User: How does this starting minibinder sit on its target, a DUF6950 domain-containing protein from Brevundimonas?

Binder: MSKIEKIFQKFLKNFAESVENKAKQAKDGSDEEIKEAFKLLIEENLEDFFLALEGIRIKTFEEN

Target: MTPMRKRALAAQACIDRFRGRAYEPGKADCVQLAKHCLHHLGRRVGQGKLPAYSTEIGGLKALKRLGFNSLVEALDGVGLQRIAPAMTLPGDLMALPTEHPLGALAVAVGNGRVIGFLEGEKGAVIMQPHAFVAAWRTL

Here is the predicted structure of the unmutated complex.
């Protein structure tokens, strides 16, 4: 399977599992979305070491136990390469601006769009972001 | 319209929208970053087109 096909199928797997699914810390949130993407890409960067959690504060504590103060710091720390947001391919990860304590991590689904859990939305949505914090190459 | 013509028309529509979206994301990039971004955009859209020709369903921003 080519890398680009692997990316398209991983992005589709994230859409299939999370689109419209209600936000639930530890089960359906931006961390679980990113983990699902990495799983379908076959990428193992230590995401399985994250302790289980059931609240947003629990999620932050789980990151701190691994030595990270934020999701952005975690993705940098596990060795994923930073890329410009315009360089994202399906299956790459993107951090969006947010006031949310855990952060707003999304998965690129191609054509400049991402799937993510956004404030004010009942579940994960596909959207065109207009502002960016960071992006990482996943494959 | 034939099956192939329908797939091609969807590809053209998706690609046109993709160019708009990527241009917004690349607006402050260097010339080399802009070139690479559009090269990658072409590659991802071709793969979607090939998957569609093979009958493999890929949901995008244009599907619910």
């Amino acid at each position: 399977m080519t890398p680009m096909r692997k990316r398209a199928l991983a992005a589709q797997a994230c859409i299939d599992r999370f689109r419209g699914r209600a936000y639930e810390p530890g089960k359906a949130d931006c961390v679980q979305l990113a983990k699902h993407c990495l799983h379908h890409l076959g990428r193992r960067v230590g995401q399985g070491k994250l302790p289980a959690y059931s609240t947003e504060i629990g999620g932050l504590k789980a990151l701190k136990r691994l030595g990270f103060n934020s999701l952005v710091e975690a993705l940098d720390g596990v060795g994923l390469q930073r890329i410009a947001p315009a360089m994202t391919l399906p299956g790459d990860l993107m951090a969006l601006p947010t006031e949310h304590p855990l952060g707003a991590l999304a998965v690129a689904v191609g054509n400049g769009r991402v799937i993510g859990f956004l404030e004010g939305e009942k579940g994960a949505v596909i959207m065109q972001p207009h502002a960016f914090v960071a992006a990482w190459r996943t494959l | 319209m034939s099956k192939i013509e329908k797939i091609f028309q969807k590809f053209l529509k998706n690609f046109a929208e993709s160019v708009e979206n990527k241009a917004k994301q690349a607006k402050d990039g260097s010339d080399e970053e802009i070139k690479e971004a559009f090269k990658l955009l072409i590659e991802e859209n071709l793969e979607d087109f090939f998957l569609a020709l093979e009958g493999i369903r890929i949901k995008t921003f244009e599907e619910n």

Advisor: Every structure and outcome here is computed, not measured. The binder uses two helices and a trailing loop. On helix 1, S18 and N21 hydrogen-bond to target N111, while K22 and Q25 rest against target A86. Helix 2 crosses target M87, L89 and P90, then places E47 and E54 in salt bridges with target R5. The loop reaches target Q12 and N111.

User: What does T60V do in the binder's loop?

Advisor: It is expected to hurt. Threonine grazes target I126, and valine only brushes target N111 and R113. Such faint contacts leave the loss unexplained.

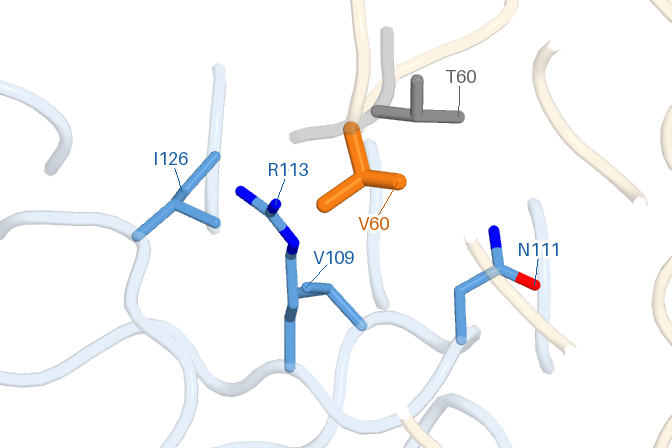
T60V, with the old side chain gray, the new one orange, and target V109, N111, R113 and I126 blue. In every panel, a dashed line is a polar contact in that particular model; only those that persist from model to model count as bonds in the text.

User: And its neighbor, F61E?

Advisor: Predicted binding is weaker. The ring lies against target N111, whereas glutamate hardly reaches target R19 and R113. Binder E47 also loses its salt bridge to target R5, so the cost may extend beyond the loop.

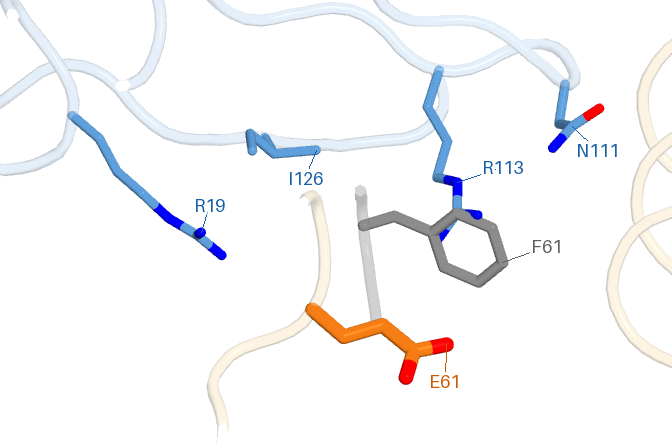
F61E near target R19, N111 and R113.

User: What about E47I on helix 2?

Advisor: A large predicted loss, with no reliable bound arrangement. E47 packs against target M4 and R5 and pairs with the arginine's charge. Isoleucine cannot supply that pairing, a likely cause.

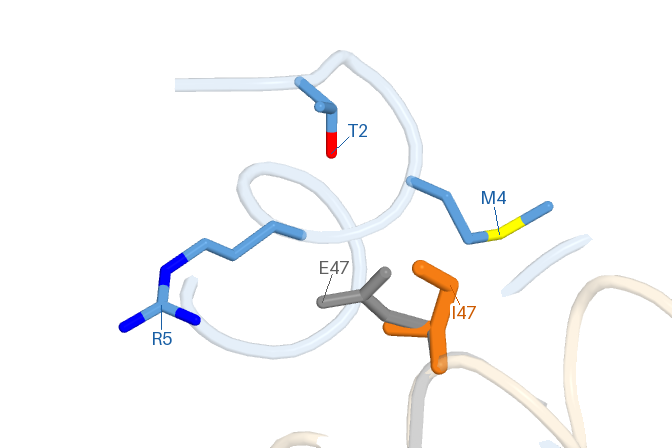
E47I beside target T2, M4 and R5.

User: How does Q25F+G29A+I58Q fare?

Advisor: This mutant is expected to hurt. On helix 1, phenylalanine adds packing against target P85 and P129 but gives up glutamine's hydrogen bond to the target G112 backbone. Loop positions 29 and 58 make little or no contact either way, and binder E33 leaves target M87. No single substitution can be blamed.

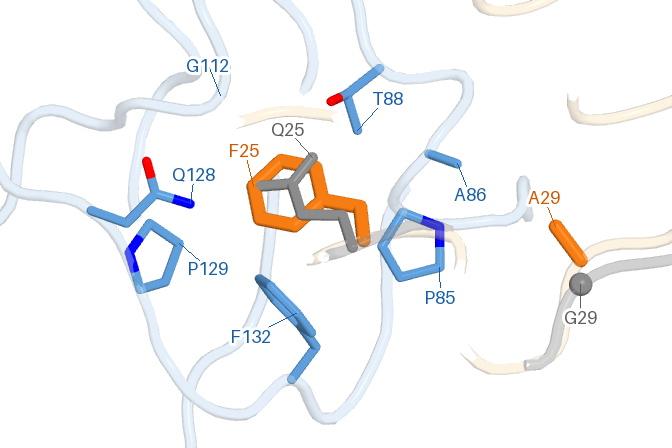
Q25F+G29A with target P85, A86, G112, P129 and F132.

User: Does E63D matter?

Advisor: Predicted binding is about the same, so the starting design remains the current lead. Near the binder's end, E63 only skims target R19, and the shorter aspartate finds no steady partner.

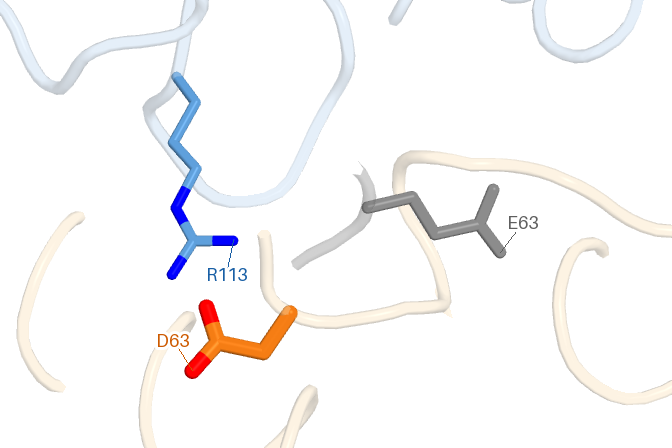
E63D near target R113, with the old binder laid onto the new pose.

User: What happens with Q25L+D48F+T60V?

Advisor: A predicted gain, and this becomes the current lead. L25 keeps the contacts with target A86 and F132 and packs against G112 instead of hydrogen-bonding to it. On helix 2, where D48 scarcely meets target A8, F48 covers A8, P90 and G110. V60 settles against target V109.

Burying these nonpolar surfaces plausibly helps, though the credit cannot be divided. Since T60V alone is a predicted loss, it may depend on its companions or be outweighed by them.

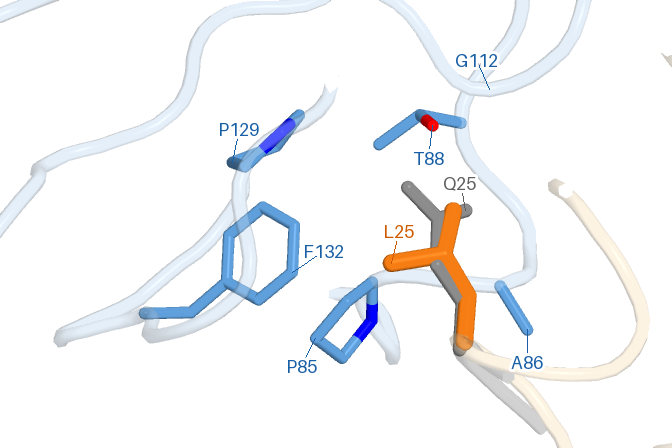
Q25L among target A86, G112 and F132.

User: From that lead, what about L25F+E47Y+I58T?

Advisor: Predicted binding is weaker. F25 loses leucine's contact with target G112. Y47 still lies against target M4 and R5 but cannot form the salt bridge. T58 trades packing against target A8 and Q12, present in the current lead, for a hydrogen bond to Q12. Any of these could contribute.

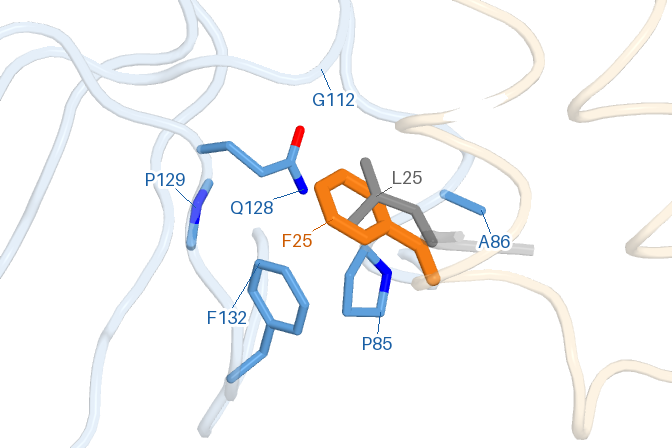
L25F beside target A86, G112 and F132.

User: And N14Q+E44M+E63W?

Advisor: It is expected to hurt badly. Binder position 14, on helix 1, stays peripheral. On helix 2, M44 preserves packing but loses glutamate's hydrogen bond to the target N111 backbone. W63 drops the salt bridge to target R19 that E63 makes in this lead, and binder E47 separates from target R5. The lost polar pairings may outweigh the packing gained in the loop.

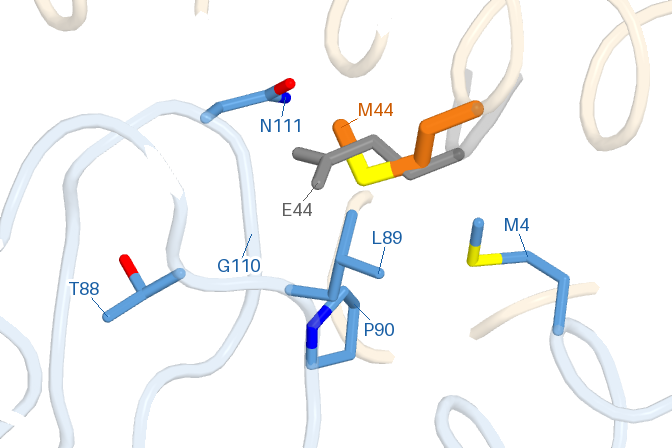
E44M among target M4, P90, G110 and N111.

User: What comes of L25A+N45L+L51F?

Advisor: A large predicted loss, and the mutant cannot be placed with confidence. Alanine shortens a side chain resting on target A86, G112 and F132. On helix 2, L45 cannot make asparagine's hydrogen bond to target N111, and F51 adds bulk where leucine meets target R5. Which matters most is unclear.

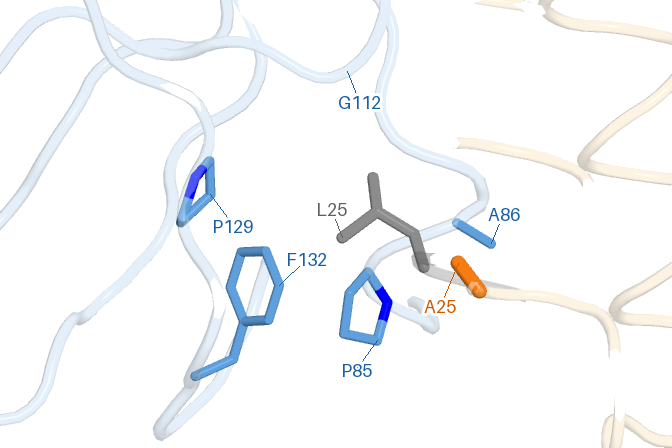
L25A laid onto the earlier design's pose, near target A86, G112 and F132.

User: How about L51R alone?

Advisor: Predicted binding is much weaker. Leucine offers target R5 an uncharged surface. Arginine still touches it but brings positive charges together, so repulsion is the likely cause. Binder S18 also loses its hydrogen bond to target N111.

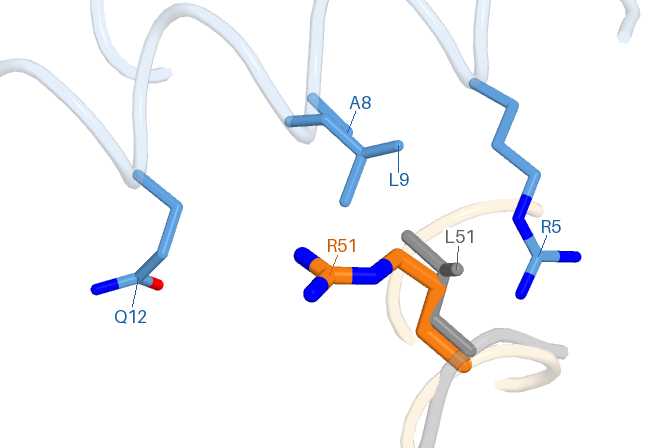
L51R with target R5, A8, L9 and Q12.

User: What does N21E do on helix 1?

Advisor: It is expected to hurt. Glutamate gains a salt bridge to target R113 and stays against Q128, but loses asparagine's hydrogen bond to the target N111 backbone. An amide can donate a hydrogen bond where a carboxylate cannot, which may matter more here than charge pairing.

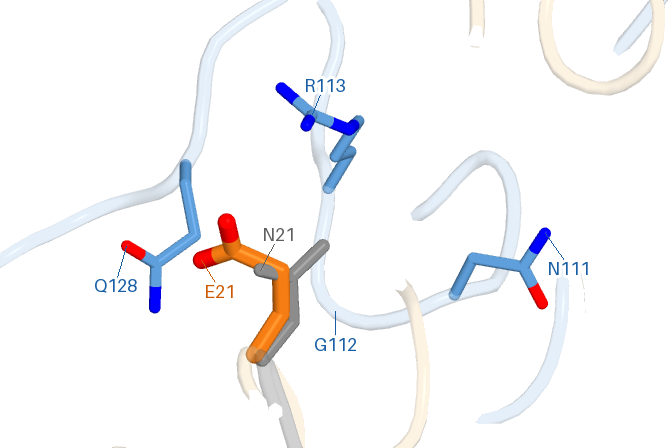
N21E beside target N111, R113 and Q128.

User: And L40I+I58T+V60D?

Advisor: A predicted loss. On helix 2, I40 keeps leucine's contacts with target M87 and L89. However, T58 lets go of target A8 and Q12, and D60 leaves target V109. This suggests that the small polar side chains loosen the loop.

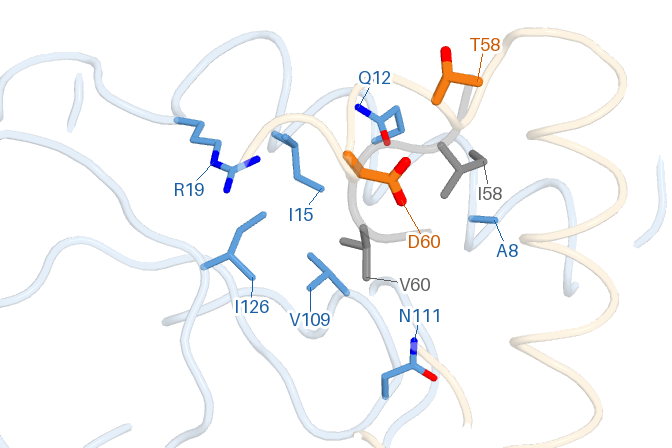
V60D+I58T near target A8, Q12, I15 and V109.

User: How does L25I+E43M+L51H compare?

Advisor: Predicted binding is far weaker, with no dependable placement to explain it. The substitutions replace the leucines lying against target A86 and R5, plus a helix 2 glutamate that grazes target M4. Altered shape at either leucine site could contribute.

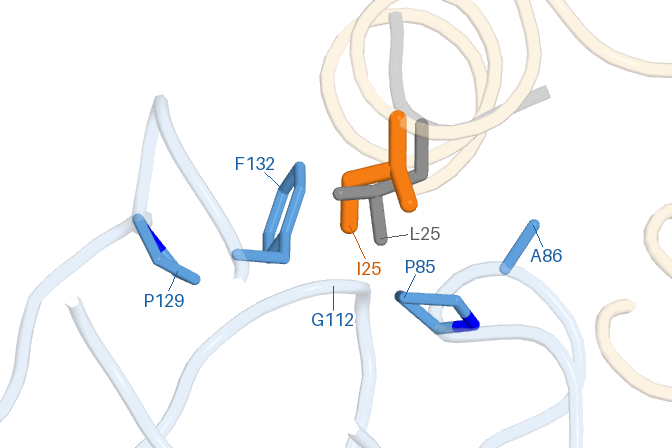
L25I with target A86, G112 and F132.

User: What does E63D do in the current lead?

Advisor: Predicted binding is essentially unchanged. Here both glutamate and aspartate form a salt bridge with target R19, so side-chain length seems unimportant.

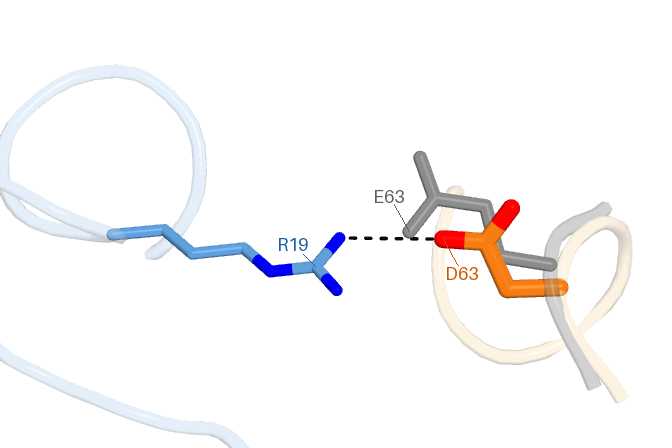
E63D beside target R19.

User: What about I58M?

Advisor: It is expected to help greatly, and this mutant becomes the current lead. Methionine meets target A8 and Q12 just as isoleucine does, so its own contacts do not explain the gain. Its flexible, unbranched chain may let the loop settle better: the backbone of binder R57 now hydrogen-bonds to target Q12, and V60 reaches target R113. Some contacts disappear too, including binder N45's hydrogen bond to target N111.

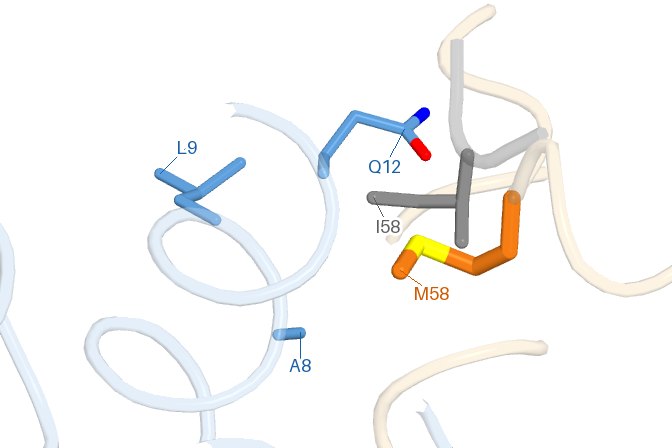
I58M beside target A8, L9 and Q12.

User: Building on that, how does N21H+E47D+I56M fare?

Advisor: A large predicted loss. H21 keeps the bond to the target N111 backbone and adds contact with G112 and R113. Loop position 56, previously peripheral, now meets target R5 and L9. But D47 loses the salt bridge to target R5, and binder F48 shifts off target A8 and G110. Aspartate may be too short, though this mutant does not isolate it.

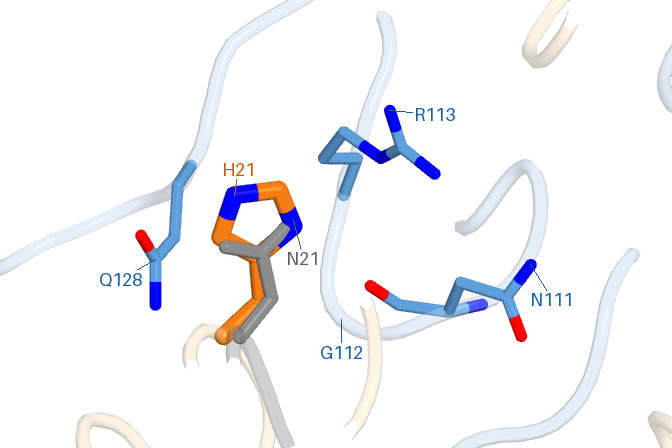
N21H among target N111, G112, R113 and Q128.

User: And N14D+M58L+E62I?

Advisor: Predicted binding is much weaker. Binder positions 14 and 62 stay at the margins, near target N111 and R19 respectively. L58 holds target Q12 but loses A8, and binder R57's backbone bond to Q12 disappears. That points toward position 58, although the two charge changes could also count.

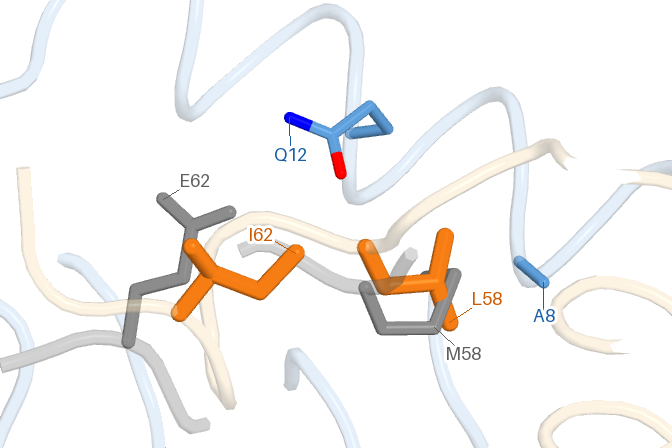
M58L+E62I with target A8 and Q12.

User: What happens with S18E+E47G+F61A?

Advisor: It is expected to hurt severely, and no trustworthy bound structure emerges. The mutant replaces the serine that hydrogen-bonds to target N111, the glutamate paired with target R5, and the ring resting on N111. Glycine may also destabilize helix 2.

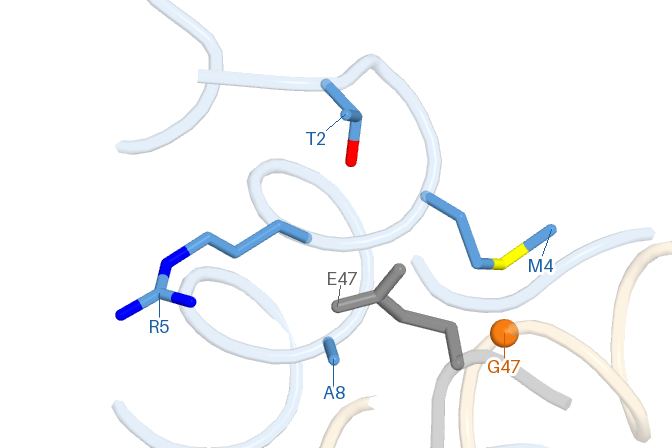
E47G near target T2, M4, R5 and A8.

User: Which design is best overall, and what does this target want?

Advisor: The best carries Q25L+D48F+I58M+T60V, with a confidently modelled interface and far stronger predicted binding than the start.

Sequence: MSKIEKIFQKFLKNFAESVENKAKLAKDGSDEEIKEAFKLLIEENLEFFFLALEGIRMKVFEEN

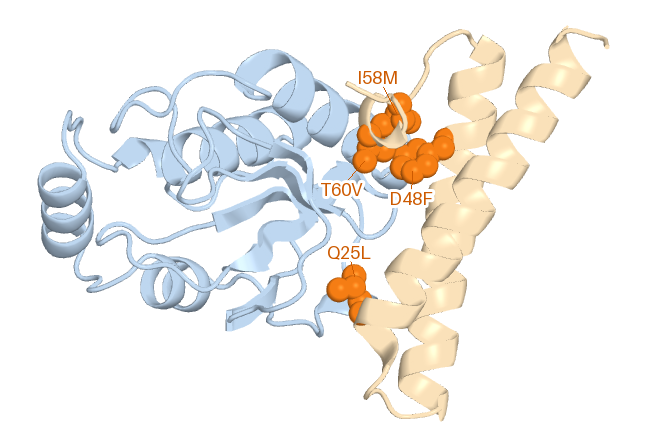
The final complex, with the target pale blue, the binder pale orange, and side chains that differ from the start as orange spheres.

The predictions favor nonpolar side chains of particular shapes. The clearest case is binder M58 against target A8 and Q12. Supported as a group are binder L25 on target A86 and G112, F48 on target A8, P90 and G110, and V60 on target V109.

Around target R5, they favor a binder glutamate at 47 and an uncharged leucine at 51. Every mutant replacing E47 is a predicted loss, though only E47I tests it alone. Around target N111, they favor keeping binder N21's amide and F61's ring and, less certainly, the hydrogen-bonding S18 and E44. Binder position 63 accepts either acid.

The predictions argue against positive charge at binder position 51, glutamate at 21 or 61, and, on evidence from combined substitutions only, small polar residues at 58 and 60.